# Side-chain changes in a minibinder against a ModE-family regulator

The starting design is an 89-residue helical minibinder that rests its second and third helices against a putative ModE-family transcriptional regulator from Hyphomicrobiales.

Target sequence: MDQPVSQKEKARLHVSLALPNGGSLDEEDIALIETVQKCRSILGASKLMGISYRKTWLMTDALNRTFETRVIDTFPGRRGGGAEVTPFGERIVAVFRSVERRSARAATATLEELTSSLDWAFETATSGAAREETQDLRSSA

Starting binder: MPLRKEFSPENRRHIEELGRRFDRLIDRGEVDEFIIDEIMHQFMAAAYSEIRASPTPEELAEGERYWEELNRRLRRAVRLLAERERRRR

Predicted structure:
């Protein structure tokens, strides 16, 4: 449960791009770039995002192979890491965030329609309890 | 089509030397976030040079062993940094 409904919470739209060269770009990639902007370290980004160093490094490498221009420069640095987002990487973030905003705006009415069709008796944690109650009824039947 | 060869002897030696260097620095308490990031990057770059888009099962298994060893070293190093930071407070 991402957050309690405040009046009428909307469904969340998640964007991912499958690129023609076989690469991809998704929300986790953008979060990585943004995190490196702040901490300038692959190890630091790994810690802040709660993902393994291996995954973080491989995501960085994949981003840099996806485009002709480097997204994140990795250097052996002398200060707490050696990572810096390039101007191209900054543009990638800006473009992706723009697509997210525009897509979410365009889909507002459709997502509201889906939300009005939800079964609000369903809860991620309560669904487990509801299933147990259903099984108990079947067993007593 | 013949299977790809195992890691090159030269690259294997390099990866193993990086591991020994990391162990020595950890044992002596001579790690900081900068040194960790540098060693991890060199290790990853060396290991990745052997693991290509279509690796053999043997290359995957060897790569996984190196990653497991590296992760153990990383966790030890990070714990040392965290303990050192607490003592400075």
């Amino acid at each position: 449960m991402d957050q309690p409904v405040s009046q009428k919470e909307k469904a969340r739209l998640h964007v991912s791009l499958a690129l023609p060269n076989g690469g991809s770009l998704d929300e986790e990639d953008i979060a990585l770039i943004e995190t490196v902007q702040k901490c300038r370290s692959i190890l630091g980004a790994s810690k802040l995002m709660g993902i393994s160093y291996r995954k973080t490094w491989l995501m960085t490498d994949a981003l840099n192979r996806t485009f002709e221009t480097r997204v994140i420069d990795t250097f052996p640095g002398r200060r707490g890491g050696g990572a810096e987002v390039t101007p191209f990487g900054e543009r990638i973030v800006a473009v992706f965030r723009s697509v997210e905003r525009r897509s979410a705006r365009a889909a507002t009415a459709t997502l509201e329609e889906l939300t009005s069709s939800l079964d609000w008796a369903f809860e991620t944690a309560t669904s487990g309890a509801a299933r147990e109650e259903t099984q108990d009824l079947r067993s007593s039947a | 089509m013949p299977l790809r060869k195992e890691f090159s002897p030269e690259n294997r030696r390099h990866i193993e030397e990086l591991g020994r260097r990391f162990d020595r620095l950890i044992d002596r308490g001579e790690v900081d976030e900068f040194i960790i990031d540098e060693i991890m990057h060199q290790f990853m770059a060396a290991a990745y040079s052997e693991i290509r888009a279509s690796p053999t099962p043997e290359e995957l298994a060897e790569g996984e062993r190196y990653w497991e060893e590296l992760n153990r070293r990383l966790r030890r190093a990070v714990r040392l940094l965290a303990e050192r930071e607490r003592r400075r407070r």

On binder helix 2, D37 hydrogen-bonds to the backbone of target L43 and G82, while M40, H41, M44 and Y48 line a patch formed by target Y53, R54, W57 and L58. From helix 3, E64 and W67 meet target R54.

All structures and binding outcomes here are predicted, not measured. Each variant is made from the baseline, the best design so far, and compared with it. Residues belong to the binder unless marked as the target's.

## 1. D37S

Q: What consequence does D37S have for binding to the target?

A: Binding is predicted to become far weaker. The aspartate hydrogen-bonds to the backbone of target L43 and G82; with serine, no reliable binding arrangement emerges. Serine is probably too short, and lacks the charge, to replace the carboxylate.

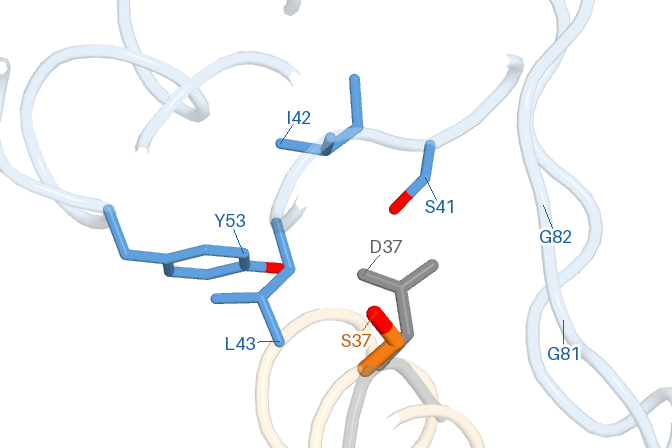
D37S beside target L43 and G82, with the old side chain gray, the new one orange and target residues blue. The close-ups each come from a single predicted structure, whose polar contacts are dashed; a bond that most other predictions lack is treated as absent in the text.

## 2. E38D

Q: How would you characterise the effect of E38D on binding?

A: Favourable: predicted binding improves. On helix 2, glutamate only grazes target P76, whereas aspartate nestles against target P76, G80 and G81 and hydrogen-bonds to the backbone of target G77. The shorter acid seems to fit this loop better. Elsewhere, R52 gains a salt bridge to target D61. E38D enters the baseline.

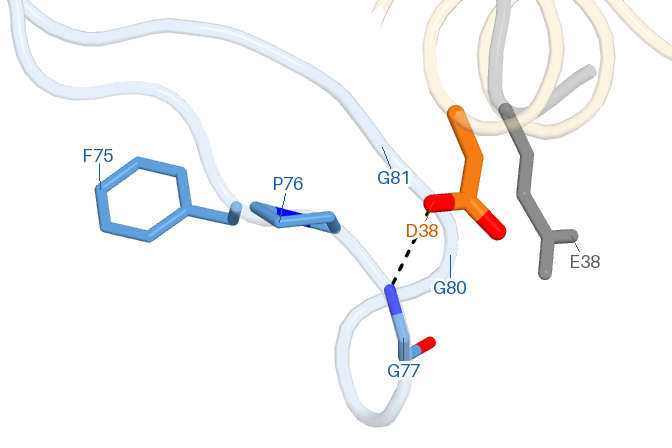
E38D with target P76, G77, G80 and G81.

## 3. D38T

Q: Is D38T likely to be harmful to binding?

A: Yes, it is predicted to be very harmful. Threonine gives up the loop packing and hydrogen bond, merely brushing target G77, and neighbouring D37 loses its contacts with target S41 and I42. A small polar side chain is apparently not enough here.

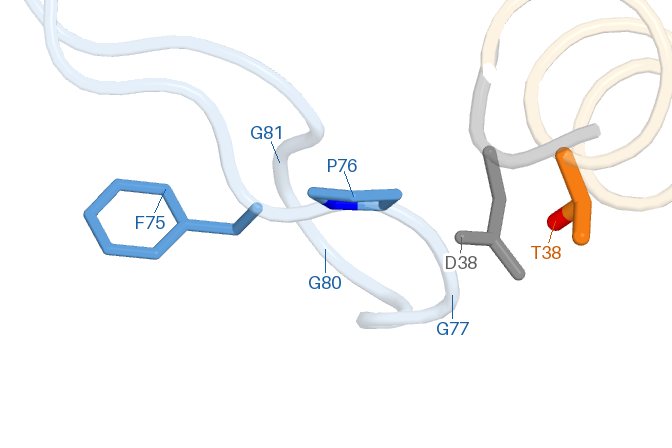
D38T at the target loop containing P76 and G77.

## 4. Y48V

Q: Does Y48V tend to improve or spoil binding?

A: It seems to do neither in the prediction. Tyrosine, on helix 2, hydrogen-bonds to target R54 and lies against target W57 and L58. Valine keeps only the tryptophan contact, while M44 shifts from target R54 to L58, perhaps compensating. The tyrosine looks dispensable, but the baseline is unchanged.

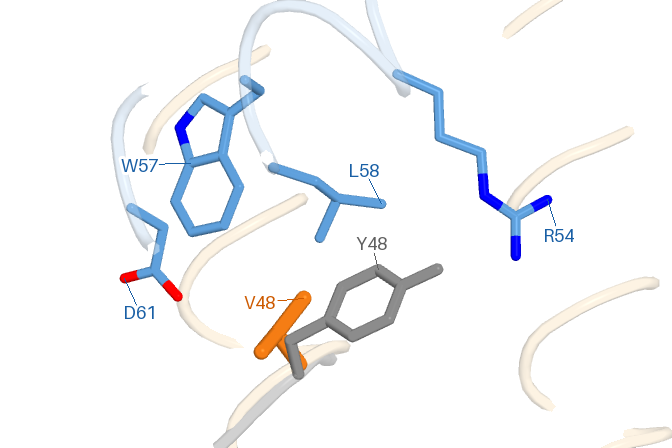
Y48V with target R54, W57 and L58.

## 5. M40V

Q: Does binding survive M40V intact?

A: No, predicted binding weakens sharply. Methionine reaches from helix 2 to target Y53, and the valine variant cannot be placed on the target with confidence. A long, flexible side chain may fit against that ring in a way a short, branched one cannot.

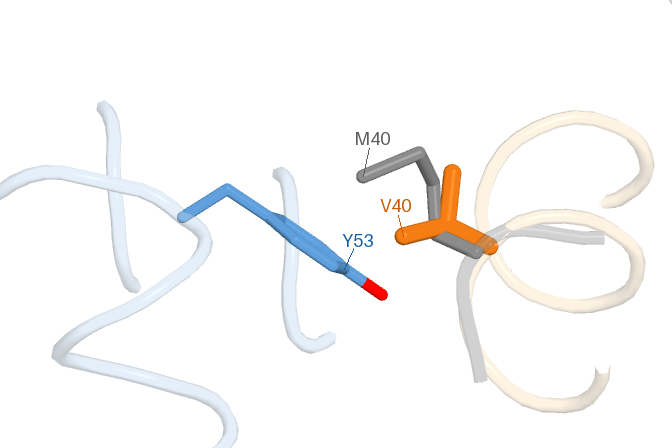
M40V beside target Y53.

## 6. Y48M and R84L

Q: What consequence do Y48M and R84L together have for binding?

A: Binding is predicted to become stronger. Methionine drops the hydrogen bond to target R54 but still covers target W57 and L58; M44 also gains target L58, and D37 settles against target L43. Position 84, on helix 3, has no lasting target contact before or after. Better nonpolar packing is plausible, though neither mutation can be credited alone. Both join the baseline.

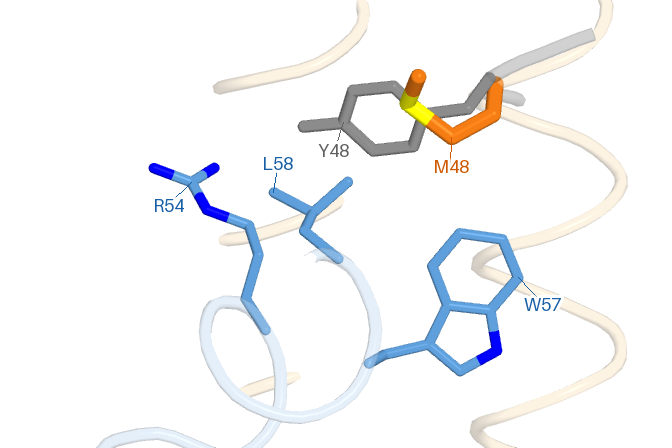
Y48M with target R54, W57 and L58.

## 7. R52K

Q: How would you characterise the effect of R52K on binding?

A: Unfavourable: predicted binding suffers. From a binder loop, arginine forms a salt bridge with target D61 and leans on target R65 despite their like charges. Lysine holds neither contact. The charge is conserved, so arginine's reach and flat guanidinium group are probably what matter.

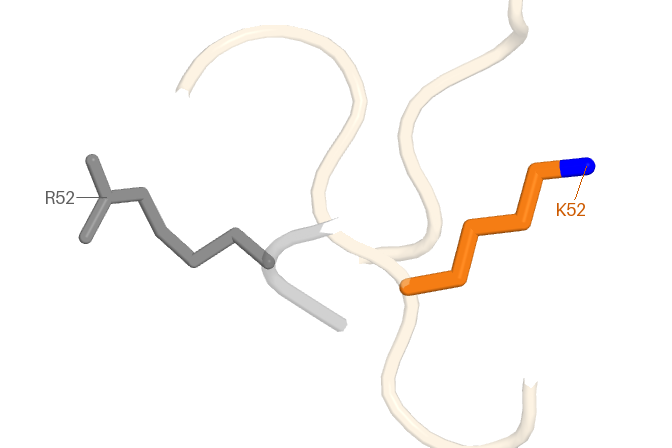
R52K, with the old binder laid onto the new pose and no target residue close enough to draw.

## 8. D37I and Q42L

Q: Are D37I and Q42L together likely to harm binding?

A: Yes, severe harm is predicted, and no dependable pose remains. Isoleucine cannot make the aspartate's hydrogen bonds to the backbone of target I42, L43 and G82. Q42, also on helix 2, only skims target G77 in the baseline. Given D37S, position 37 is the likelier cause, although this pair does not isolate it.

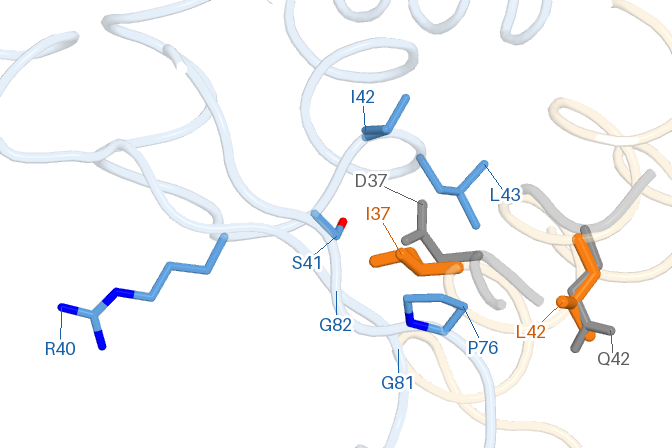
D37I and Q42L laid onto the earlier design's pose, with target I42, L43, P76 and G82.

## 9. E64Y and W67Q

Q: Do E64Y and W67Q together tend to improve or spoil binding?

A: They spoil predicted binding badly. In the baseline, both helix 3 residues engage target R54, glutamate by a salt bridge and tryptophan by packing. Tyrosine makes no persistent contact, while glutamine still touches the arginine. The lost charge pair, the lost aromatic surface or both could be responsible.

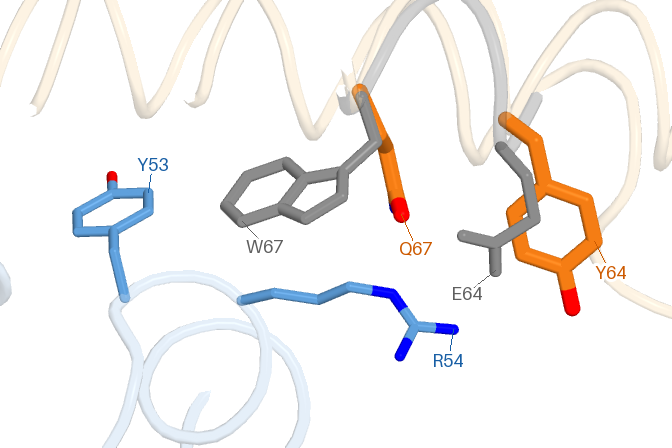
E64Y and W67Q with target Y53 and R54.

## 10. M40V

Q: Does binding survive M40V intact on the baseline that includes Y48M and R84L?

A: No, it is again predicted to weaken greatly. This time the binder docks and valine touches target Y53, but that tyrosine trades its hydrogen bond with the H41 backbone for one with D37. E33 also loses its salt bridge to target K47. Methionine may therefore help set the geometry of the surrounding contacts.

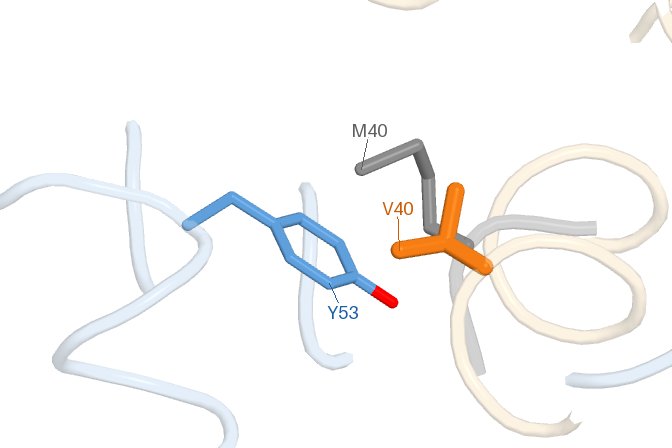
M40V with target Y53.

## 11. H41F

Q: What consequence does H41F have for binding?

A: Binding is expected to become far weaker. On helix 2, H41 fits against target W57, T74 and P76, hydrogen-bonding to the tryptophan and, through its backbone, to target Y53. With phenylalanine, the binder's placement becomes uncertain. The larger ring cannot hydrogen-bond and may also crowd the site.

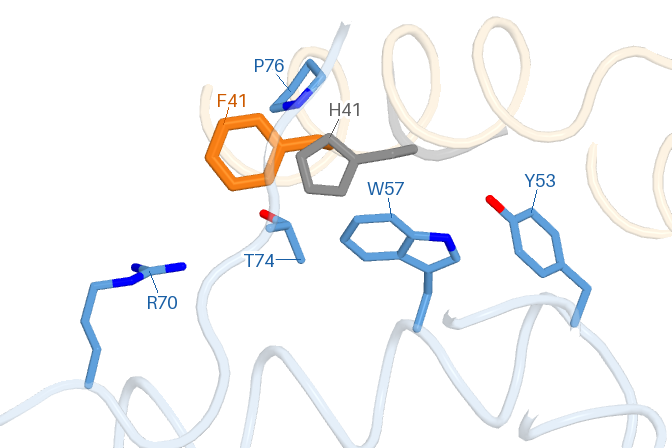
H41F among target Y53, W57, T74 and P76.

## 12. D38K

Q: How would you characterise the effect of D38K on binding?

A: Unfavourable: modelled binding declines. Lysine lies along target P76 and G77 but loses the backbone hydrogen bond, and E33 parts from target L43 and K47. Of the residues tried at position 38, only aspartate makes that bond, which may explain its advantage.

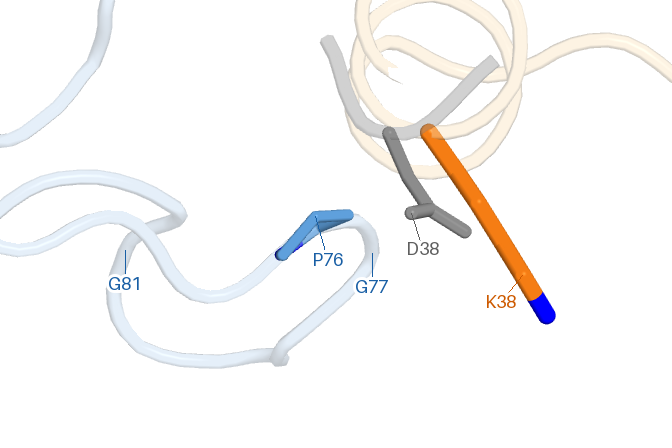
D38K with target P76, G77 and G81.

## 13. E33Y and Q42T

Q: Are E33Y and Q42T together likely to be harmful to binding?

A: Yes, harm is predicted. E33, on helix 2, hydrogen-bonds to target S41 and forms a salt bridge with target K47. Tyrosine rests on target L43 and G44 but replaces those polar links with a hydrogen bond to the lysine. Threonine loses a faint contact with target G77, and D37 exchanges its bond to target G82 for one to target S41. The lost salt bridge is a plausible cause, but the mutations are not separated.

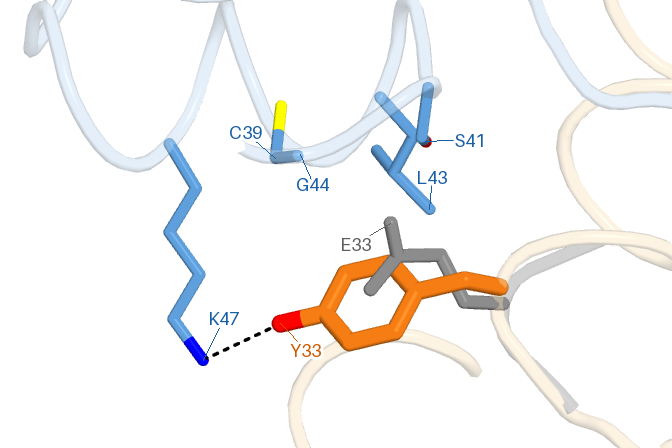
E33Y with target S41, L43, G44 and K47.

## 14. M48R

Q: Does M48R tend to improve or spoil binding?

A: It is predicted to spoil it. Arginine keeps contact with target W57, leaves target L58, and forms a salt bridge with target D61 near the positive target R65. Meanwhile, R52 loses both of those charged neighbours. The new bridge appears simply to displace an existing one, at the cost of nonpolar packing.

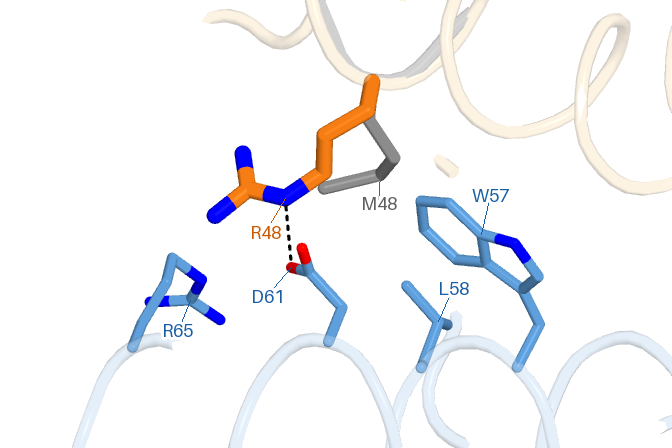
M48R with target W57, L58, D61 and R65.

## 15. M40R

Q: Does binding survive M40R intact?

A: No, computed binding falls steeply. Methionine sits against target Y53, whereas the arginine variant yields no convincing complex. Length alone seems insufficient, presumably because this spot accommodates a charge poorly.

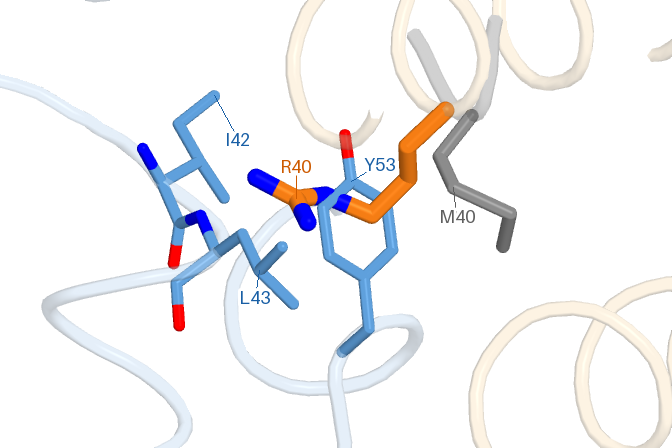
M40R laid onto the earlier design's pose, with target I42, L43 and Y53.

## 16. F22M

Q: What consequence does F22M have for binding?

A: Binding is predicted to become stronger. Position 22 lies on helix 1, where neither side chain keeps contact with the target. L74 on helix 3 newly touches target L43, so the helices may settle differently, but the contacts do not establish a cause. F22M is carried forward.

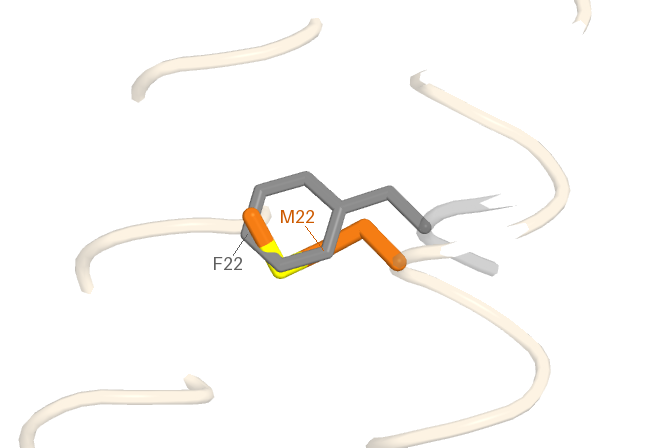
F22M, with no target residue close enough to draw.

## What this target wants from a binder

The best design combines F22M, E38D, Y48M and R84L. It is predicted to bind far better than the start, with a confidently modelled interface.

Its sequence: MPLRKEFSPENRRHIEELGRRMDRLIDRGEVDEFIIDDIMHQFMAAAMSEIRASPTPEELAEGERYWEELNRRLRRAVRLLAELERRRR

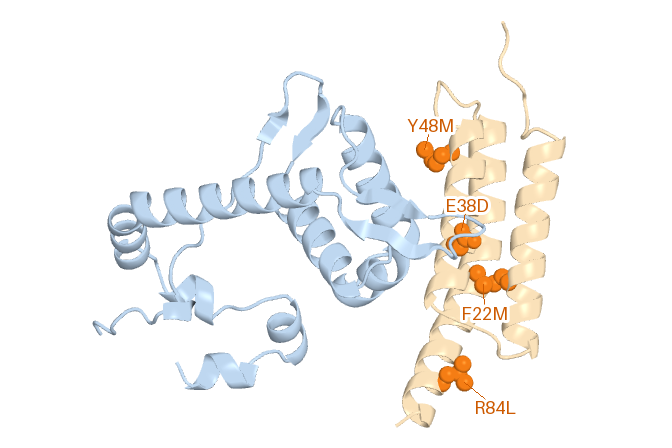
The whole final complex, with the target pale blue, the binder pale orange and side chains that differ from the start as orange spheres.

The predictions favour a helix 2 that grips the target backbone with short acids: D37 at target I42, L43 and G82, and D38 at target G77. Beside them, they favour a flexible, nonpolar M40 against target Y53 and a hydrogen-bonding H41 against target W57. M44 and M48 cover target W57 and L58, with position 48 accepting several largely nonpolar side chains.

Around this centre, the preferred design pairs opposite charges: E33 with target K47, R52 with target D61, and E64, alongside W67, with target R54. The evidence for positions 33, 64 and 67 comes only from paired mutations.

The predictions argue against replacing either aspartate, putting valine or arginine at position 40, swapping H41 for a nonpolar ring, substituting lysine for R52, or adding a charge that competes for an existing salt bridge.